Scientist: The target is a putative peptidoglycan binding domain-containing protein from Lentzea.

Target sequence: MTDDWGDEGELSRSTFPNSSATGIWQKVLYADGYLTVNDIDCRFGPGTESATIRWQAARGLGDDGRVGPLTFGRADNQLRATSDPEIFRYDGTNHDEYFLRVNGRYELFPGHVAYYRSISSAC

Starting minibinder: RKAQDEFMILLMHSYRAVVARLQELRGGSPAVLRSAQATAARFVGQFDPKRTTLDEMRAETRAFMRSLQ

Co-folded model of the target and the binder:
Amino acid sequence: MTDDWGDEGELSRSTFPNSSATGIWQKVLYADGYLTVNDIDCRFGPGTESATIRWQAARGLGDDGRVGPLTFGRADNQLRATSDPEIFRYDGTNHDEYFLRVNGRYELFPGHVAYYRSISSAC
Amino acid sequence: RKAQDEFMILLMHSYRAVVARLQELRGGSPAVLRSAQATAARFVGQFDPKRTTLDEMRAETRAFMRSLQ
Repeated sequence: MTDDWGDEGELSRSTFPNSSATGIWQKVLYADGYLTVNDIDCRFGPGTESATIRWQAARGLGDDGRVGPLTFGRADNQLRATSDPEIFRYDGTNHDEYFLRVNGRYELFPGHVAYYRSISSAC
Repeated sequence: RKAQDEFMILLMHSYRAVVARLQELRGGSPAVLRSAQATAARFVGQFDPKRTTLDEMRAETRAFMRSLQ
């Protein structure tokens, strides 16, 4: 994996709880079947924490509900390049999810709202 | 997976084309950019990866681009 995930620091209910990085993580949780599309709101709340704990436990990680380098690094194993150098696909258990990689950082896909019809102004 | 990738790549390019066209027509201010992004997002939101072909997306995008003022 690239060194890009987790560069903003740890995500949790107490650190960066309202951020686009939280939205990126919520898309991973959705892709792996731990959240629904309507849960992708860029707000790291109790539901996101619970989903993170379950995601970590299923993968043998410390299941503290906090998204640090080990948790992001595990998710990286499912990330795949596409034929466009700025577009990456996360191969989730339930869904494939797409992200941009711009200037070495992963970002929410443009039109994120449009293609899932979900809205996240905090993103 | 390859076909799904191609769909998402084209969707991104269509989104960017609409934003660029609107900025060309209306200017590059932050307010115009925000409005153009919202318009582009609504436009590409009509496309469904399970139903929309790449050719349909291309044709719809060309028609939409021609209609912009």

All structures and binding effects here are predicted, not measured.

What happens with D5Y and M12W together, both in the binder's first helix?

Colleague: The pair is predicted to diminish binding sharply. Binder Asp5 originally forms a salt bridge with target Arg89 and hydrogen bonds with Tyr98, while binder Met12 lies against target Ile87, Leu100, Phe109 and Pro110. The aromatic rings may be too bulky, but the variant cannot be placed reliably, and neither substitution can be blamed alone.

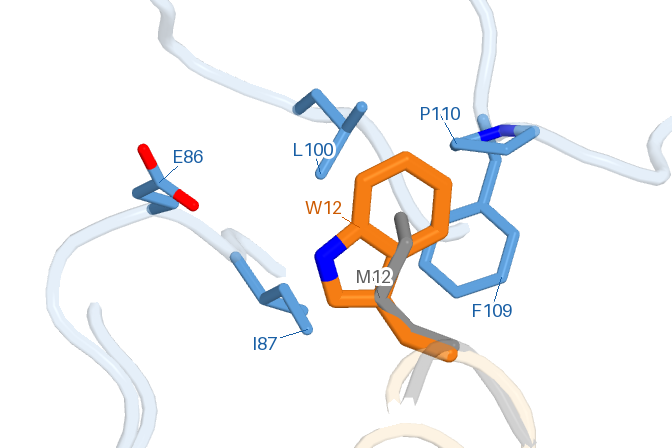
M12W, overlaid on the earlier pose, with the old side chain gray, the new one orange, and target Ile87, Leu100, Phe109 and Pro110 blue. These views use one predicted model apiece and draw its polar contacts as dashes; the discussion ignores those that don't recur across predictions.

Scientist: What about D5E, which keeps the charge?

Colleague: It is inferior by the score. Glutamate still pairs with target Arg89 and reaches the backbone of Ser83, but loses the hydrogen bonds to Tyr98. Binder Gln4 also lets go of target Asp96 and Tyr98. The extra carbon probably upsets the local geometry.

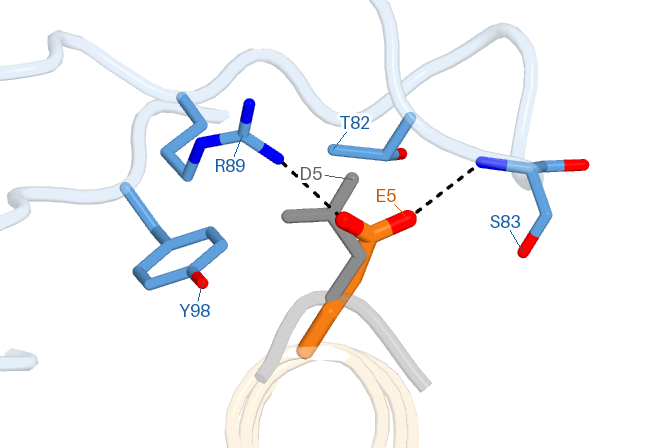
D5E beside target Thr82, Ser83, Arg89 and Tyr98.

Scientist: And D5N, which keeps the size?

Colleague: That variant is far less likely to bind, by the model, and has no dependable placement. Asparagine is neutral and cannot form aspartate's salt bridge with target Arg89, which suggests that the charge matters greatly.

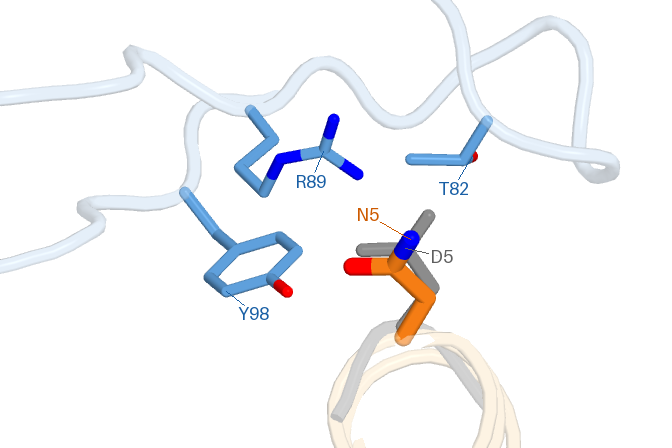
D5N, overlaid on the earlier pose, with target Thr82, Arg89 and Tyr98.

Scientist: How does Q4E fare, one residue earlier?

Colleague: Predicted binding is about unchanged. Binder Gln4 hydrogen-bonds to target Asp96 and Tyr98. Glutamate gives up both bonds and brings a like charge near Asp96, though it still rests against Tyr98. Those bonds appear dispensable, but the starting design remains the incumbent.

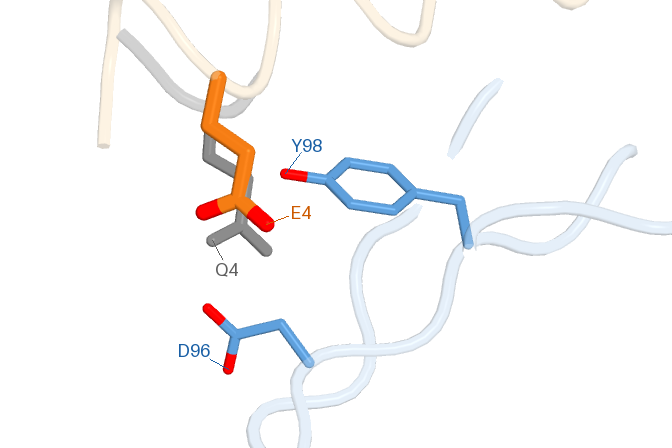
Q4E near target Asp96 and Tyr98.

Scientist: What does M8V do, a turn along the helix?

Colleague: It is roughly level by the score. Valine is shorter and branched, yet touches the same target rings as methionine, Tyr98 and Phe109. A smaller hydrophobic group seems sufficient.

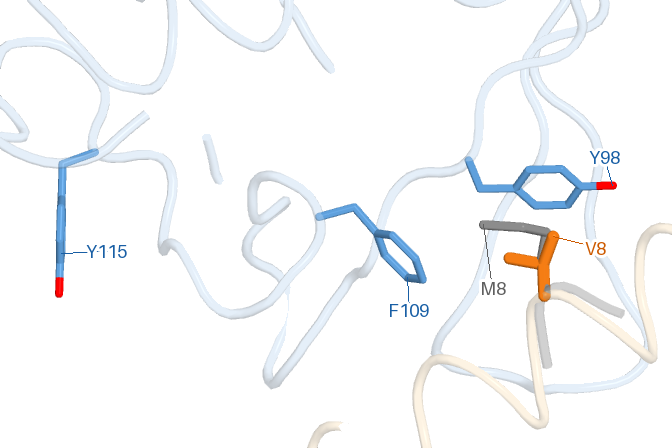
M8V with target Tyr98, Phe109 and Tyr115.

Scientist: And trimming further, with M8A?

Colleague: The model finds it about as likely to bind as the incumbent. Alanine keeps the contact with target Tyr98 but falls short of Phe109, so reaching that ring from here apparently adds little. The binder retains Met8.

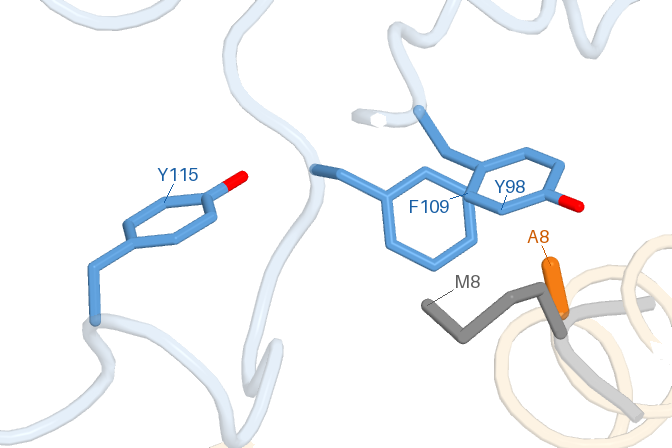
M8A with target Tyr98, Phe109 and Tyr115.

Scientist: What comes of I9M in the first helix with G45S in the second?

Colleague: This variant is far inferior by the score. Binder Ile9 sits against target Asp84 and Ile87. Methionine trades Asp84 for Thr82, while binder Asp5 loses its own contact with that threonine. Binder Gly45 only grazes target Arg117, and serine grazes Val113 too. Methionine may crowd the binder's Asp5, but the two substitutions cannot be separated.

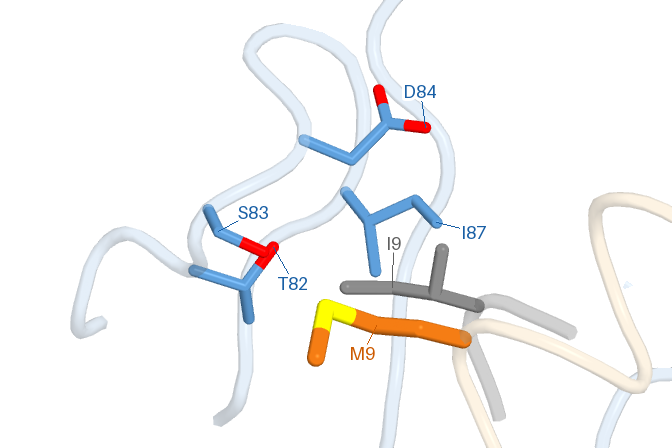
I9M among target Thr82, Ser83, Asp84 and Ile87.

Scientist: Suppose Q4E is combined with E6W, also in the first helix?

Colleague: Together they are predicted to diminish binding greatly, leaving no trustworthy arrangement of the complex. Q4E alone is tolerated, which points to the tryptophan or the combination. Binder Glu6 has no consistent contact with the target, so the contacts do not explain the loss.

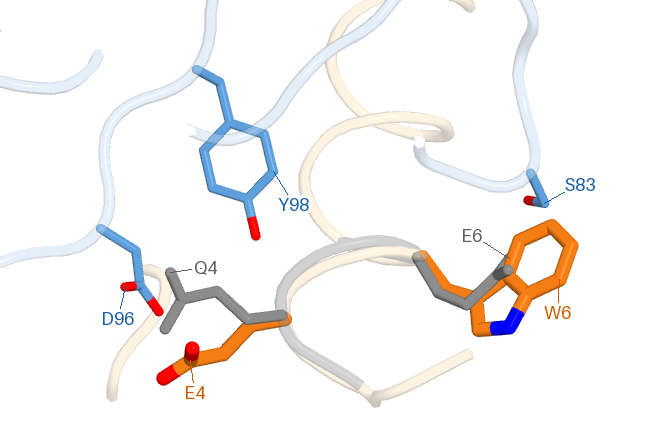
Q4E and E6W, overlaid on the earlier pose, with target Ser83, Asp96 and Tyr98.

Scientist: How about Q4N with R16K, farther down that helix?

Colleague: The score barely distinguishes it from the incumbent, which stays. Asparagine lacks glutamine's hydrogen bonds but still meets target Tyr98, and lysine preserves arginine's salt bridge with target Glu86. The binder shifts, bringing its Leu11 against target Phe109. Either positive side chain seems to serve.

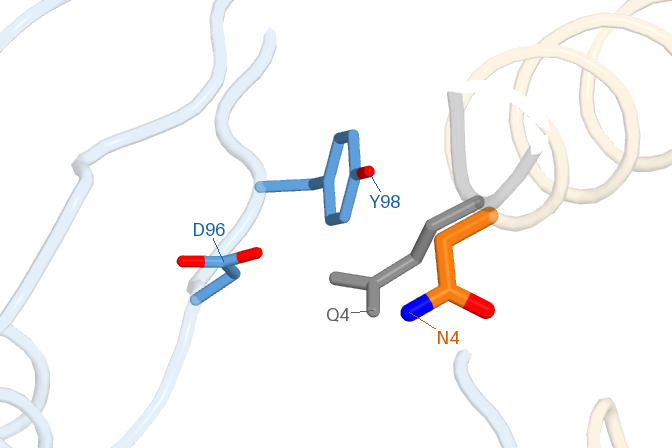
Q4N near target Asp96 and Tyr98.

Scientist: What if R16Y removes that charge?

Colleague: Predicted binding holds about steady. The salt bridge with target Glu86 disappears, and tyrosine lies against Leu100 and Phe109 instead. Hydrophobic contact may compensate for the lost ion pair. The binder keeps Arg16.

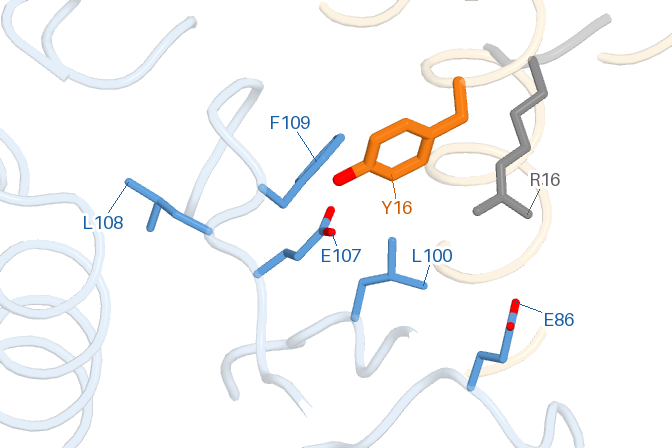
R16Y with target Glu86, Leu100 and Phe109.

Scientist: What is the effect of H13N, in the first helix?

Colleague: It is predicted to boost binding, and the variant becomes the incumbent. Histidine and asparagine both hydrogen-bond to Asp84 in a target loop. The smaller amide may fit that bond more comfortably, though the contacts show no difference that accounts for the gain.

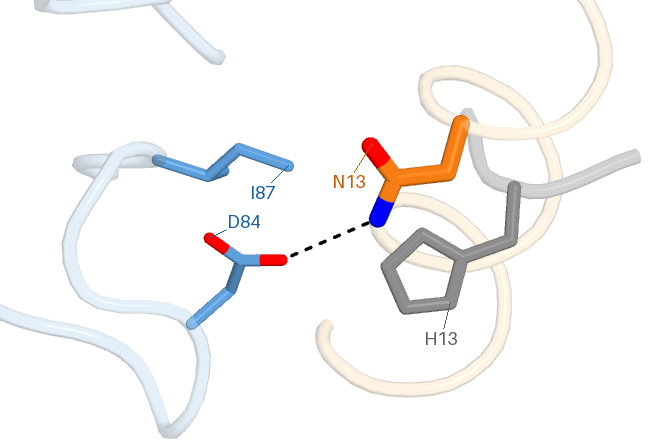
H13N beside target Asp84 and Ile87.

Scientist: With Asn13 in the binder, what does nearby Y15A do?

Colleague: The variant is more likely to bind, by the model, so Ala15 is carried forward too. Tyrosine leans on target Phe109 and Pro110, whereas alanine hardly reaches them, and the binder repositions. Removing the large ring may let the helices settle more favorably against this loop.

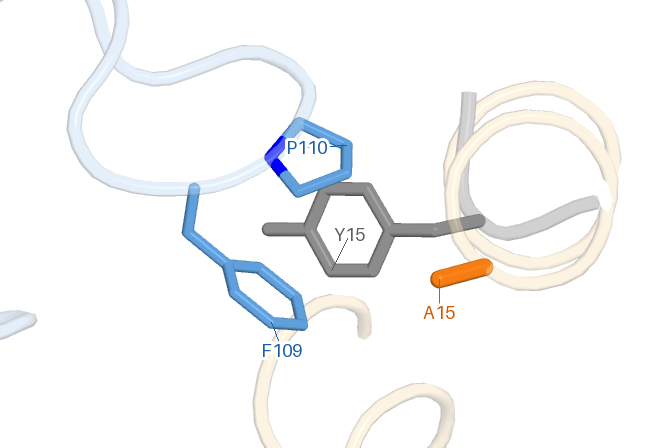
Y15A facing target Phe109 and Pro110.

Scientist: And I9G together with A41K in the second helix?

Colleague: That pair is far inferior to the incumbent by the score. Glycine loses isoleucine's contact with target Asp84 and only brushes Ile87. Lysine keeps alanine's contact with target Phe109 and adds a hydrogen bond to the backbone of Cys123. Glycine could leave a gap and loosen the helix, or lysine's charge could sit poorly beside a hydrophobic patch.

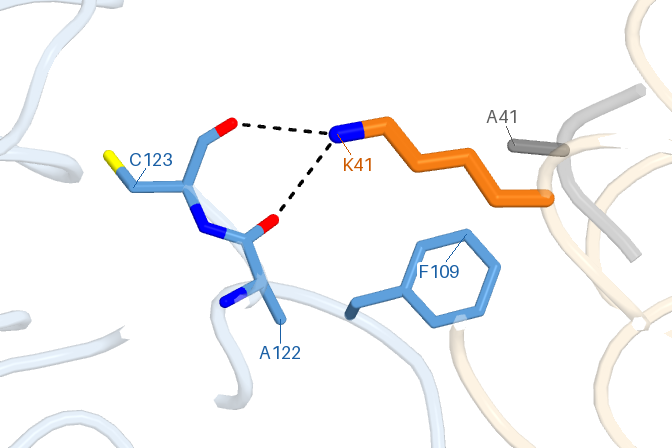
A41K with target Phe109, Ala122 and Cys123.

Scientist: What about reversing a binder charge with R16E?

Colleague: The model makes it much less likely to bind. In the incumbent, Arg16 pairs with target Glu86 and now also lies along Leu100 and Pro110. Glutamate merely skims Leu100, and binder Met12 loses target Tyr98. Unlike tyrosine earlier, glutamate offers no replacement for the salt bridge, and target Glu86 may repel it.

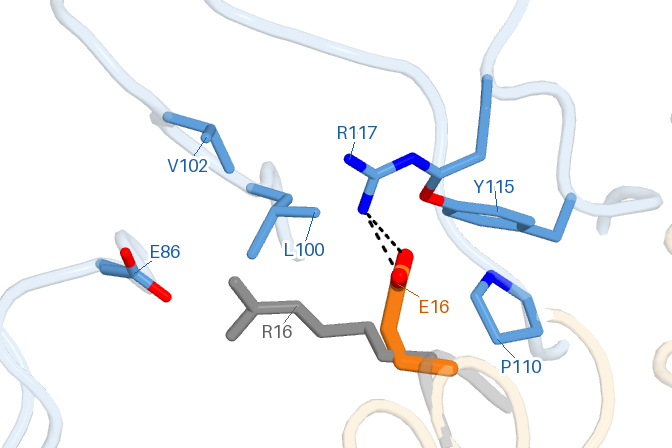
R16E with target Glu86, Leu100 and Pro110.

Scientist: How do M12I and Q37T fare, one in each helix?

Colleague: They are superior by the score, and both join the incumbent. Isoleucine keeps methionine's contacts with target Ile87 and Leu100 but drops Tyr98. Threonine stays against target Phe109, exchanging glutamine's hydrogen bond to the Pro110 backbone for one to His112. Binder Leu33 now meets target His112, and binder Asp5 nestles against target Arg89. The compact side chains may allow a closer fit, though neither earns the credit alone.

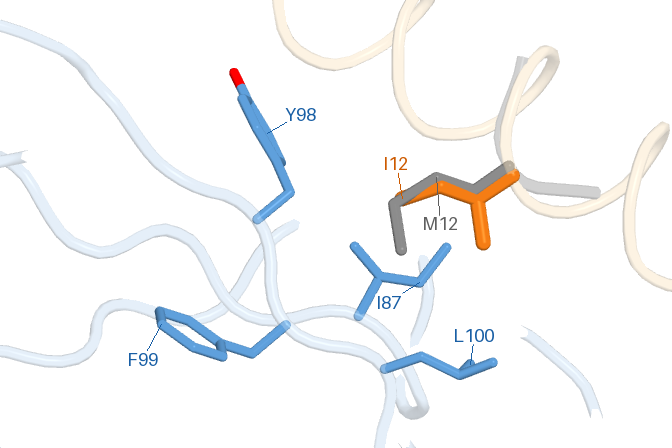
M12I among target Ile87, Tyr98, Phe99 and Leu100.

Scientist: What does D5F do on that background?

Colleague: It is predicted to diminish binding severely, and no convincing complex emerges. Phenylalanine's ring can supply neither the salt bridge to target Arg89 nor the side-chain hydrogen bond to Tyr98. This fits the apparent need for a short acid here.

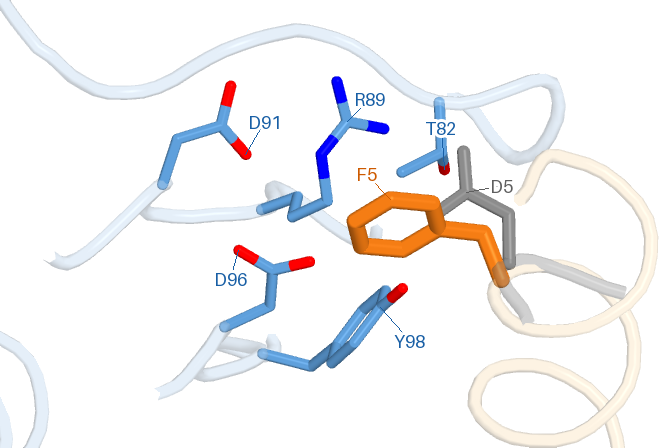
D5F, overlaid on the earlier pose, with target Thr82, Arg89 and Tyr98.

Scientist: And the same ring a turn along, with M8F?

Colleague: It is about equal by the score and is not kept. Like the incumbent's methionine, phenylalanine contacts only target Tyr98, while binder Asp5 regains a backbone hydrogen bond with that residue. Binder position 8 seems fairly indifferent to size.

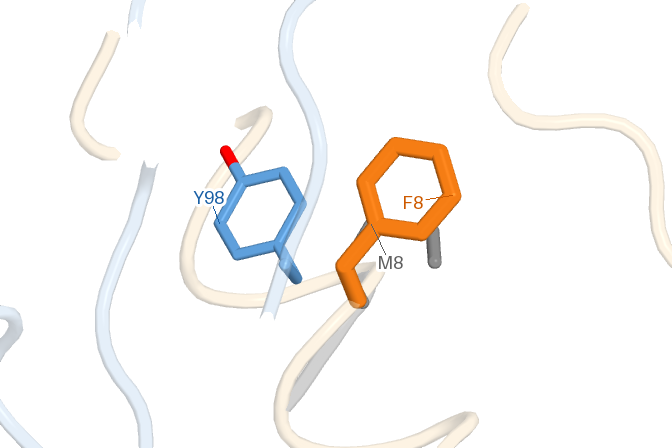
M8F beside target Tyr98.

Scientist: What happens with V19I, later in the first helix?

Colleague: Binding is about as likely as before, by the model, so Val19 stays. Valine scarcely reaches target Phe109 and Pro110, while isoleucine makes fuller contact. Binder Thr37 also settles against target His112, but binder Ala40 loses target Phe109. The gains and the loss may cancel.

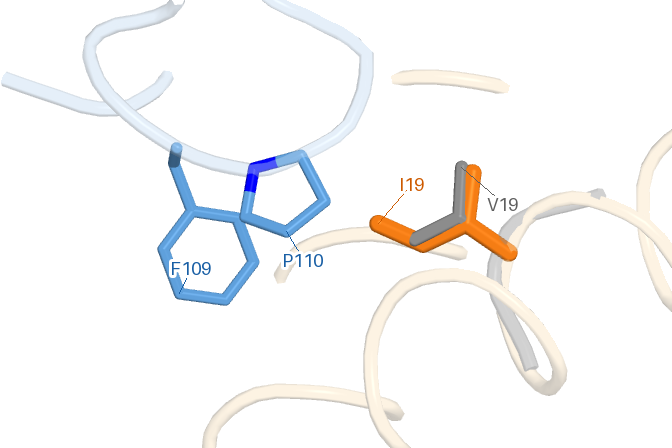
V19I facing target Phe109 and Pro110.

Scientist: Which design comes out best overall?

Colleague: The incumbent carrying M12I, H13N, Y15A and Q37T. It is far superior to the start by the score, with a confidently predicted interface.

Final sequence: RKAQDEFMILLINSARAVVARLQELRGGSPAVLRSATATAARFVGQFDPKRTTLDEMRAETRAFMRSLQ

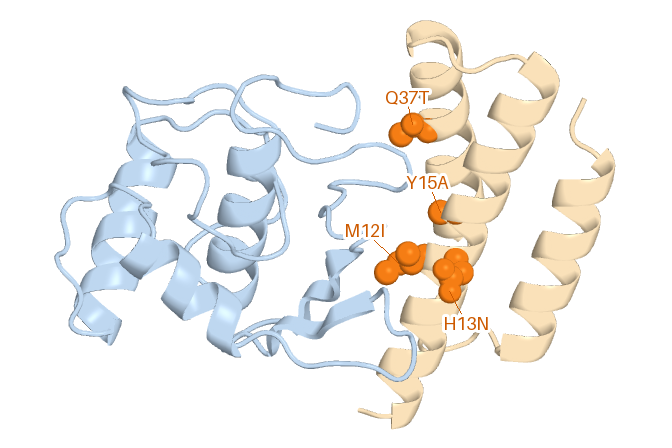
The final complex, with the target pale blue, the binder pale orange, and side chains that differ from the start as orange spheres.

Scientist: So what does this target want from a binder?

Colleague: The predictions favor a short acid at binder position 5, facing target Arg89 and Tyr98. The binder's other polar links run from Arg1 to target Asp91 and Asp96, from a small amide at 13 to target Asp84, and from a positive residue at 16 to target Glu86, although tyrosine is tolerated at 16.

They also favor isoleucines at binder positions 9 and 12, together covering target Ile87 and Leu100, and a small residue at 15. The second helix covers the target's Phe109 to His112 loop with Leu33, Thr37, Ala40 and Ala41. Binder positions 4, 8 and 19 allow some variation.

The predictions argue against lengthening or neutralizing binder Asp5 and against an acid at 16. Methionine or glycine at 9, tryptophan at 6 or 12, lysine at 41 and serine at 45 also deserve caution, though each appears only in a paired substitution.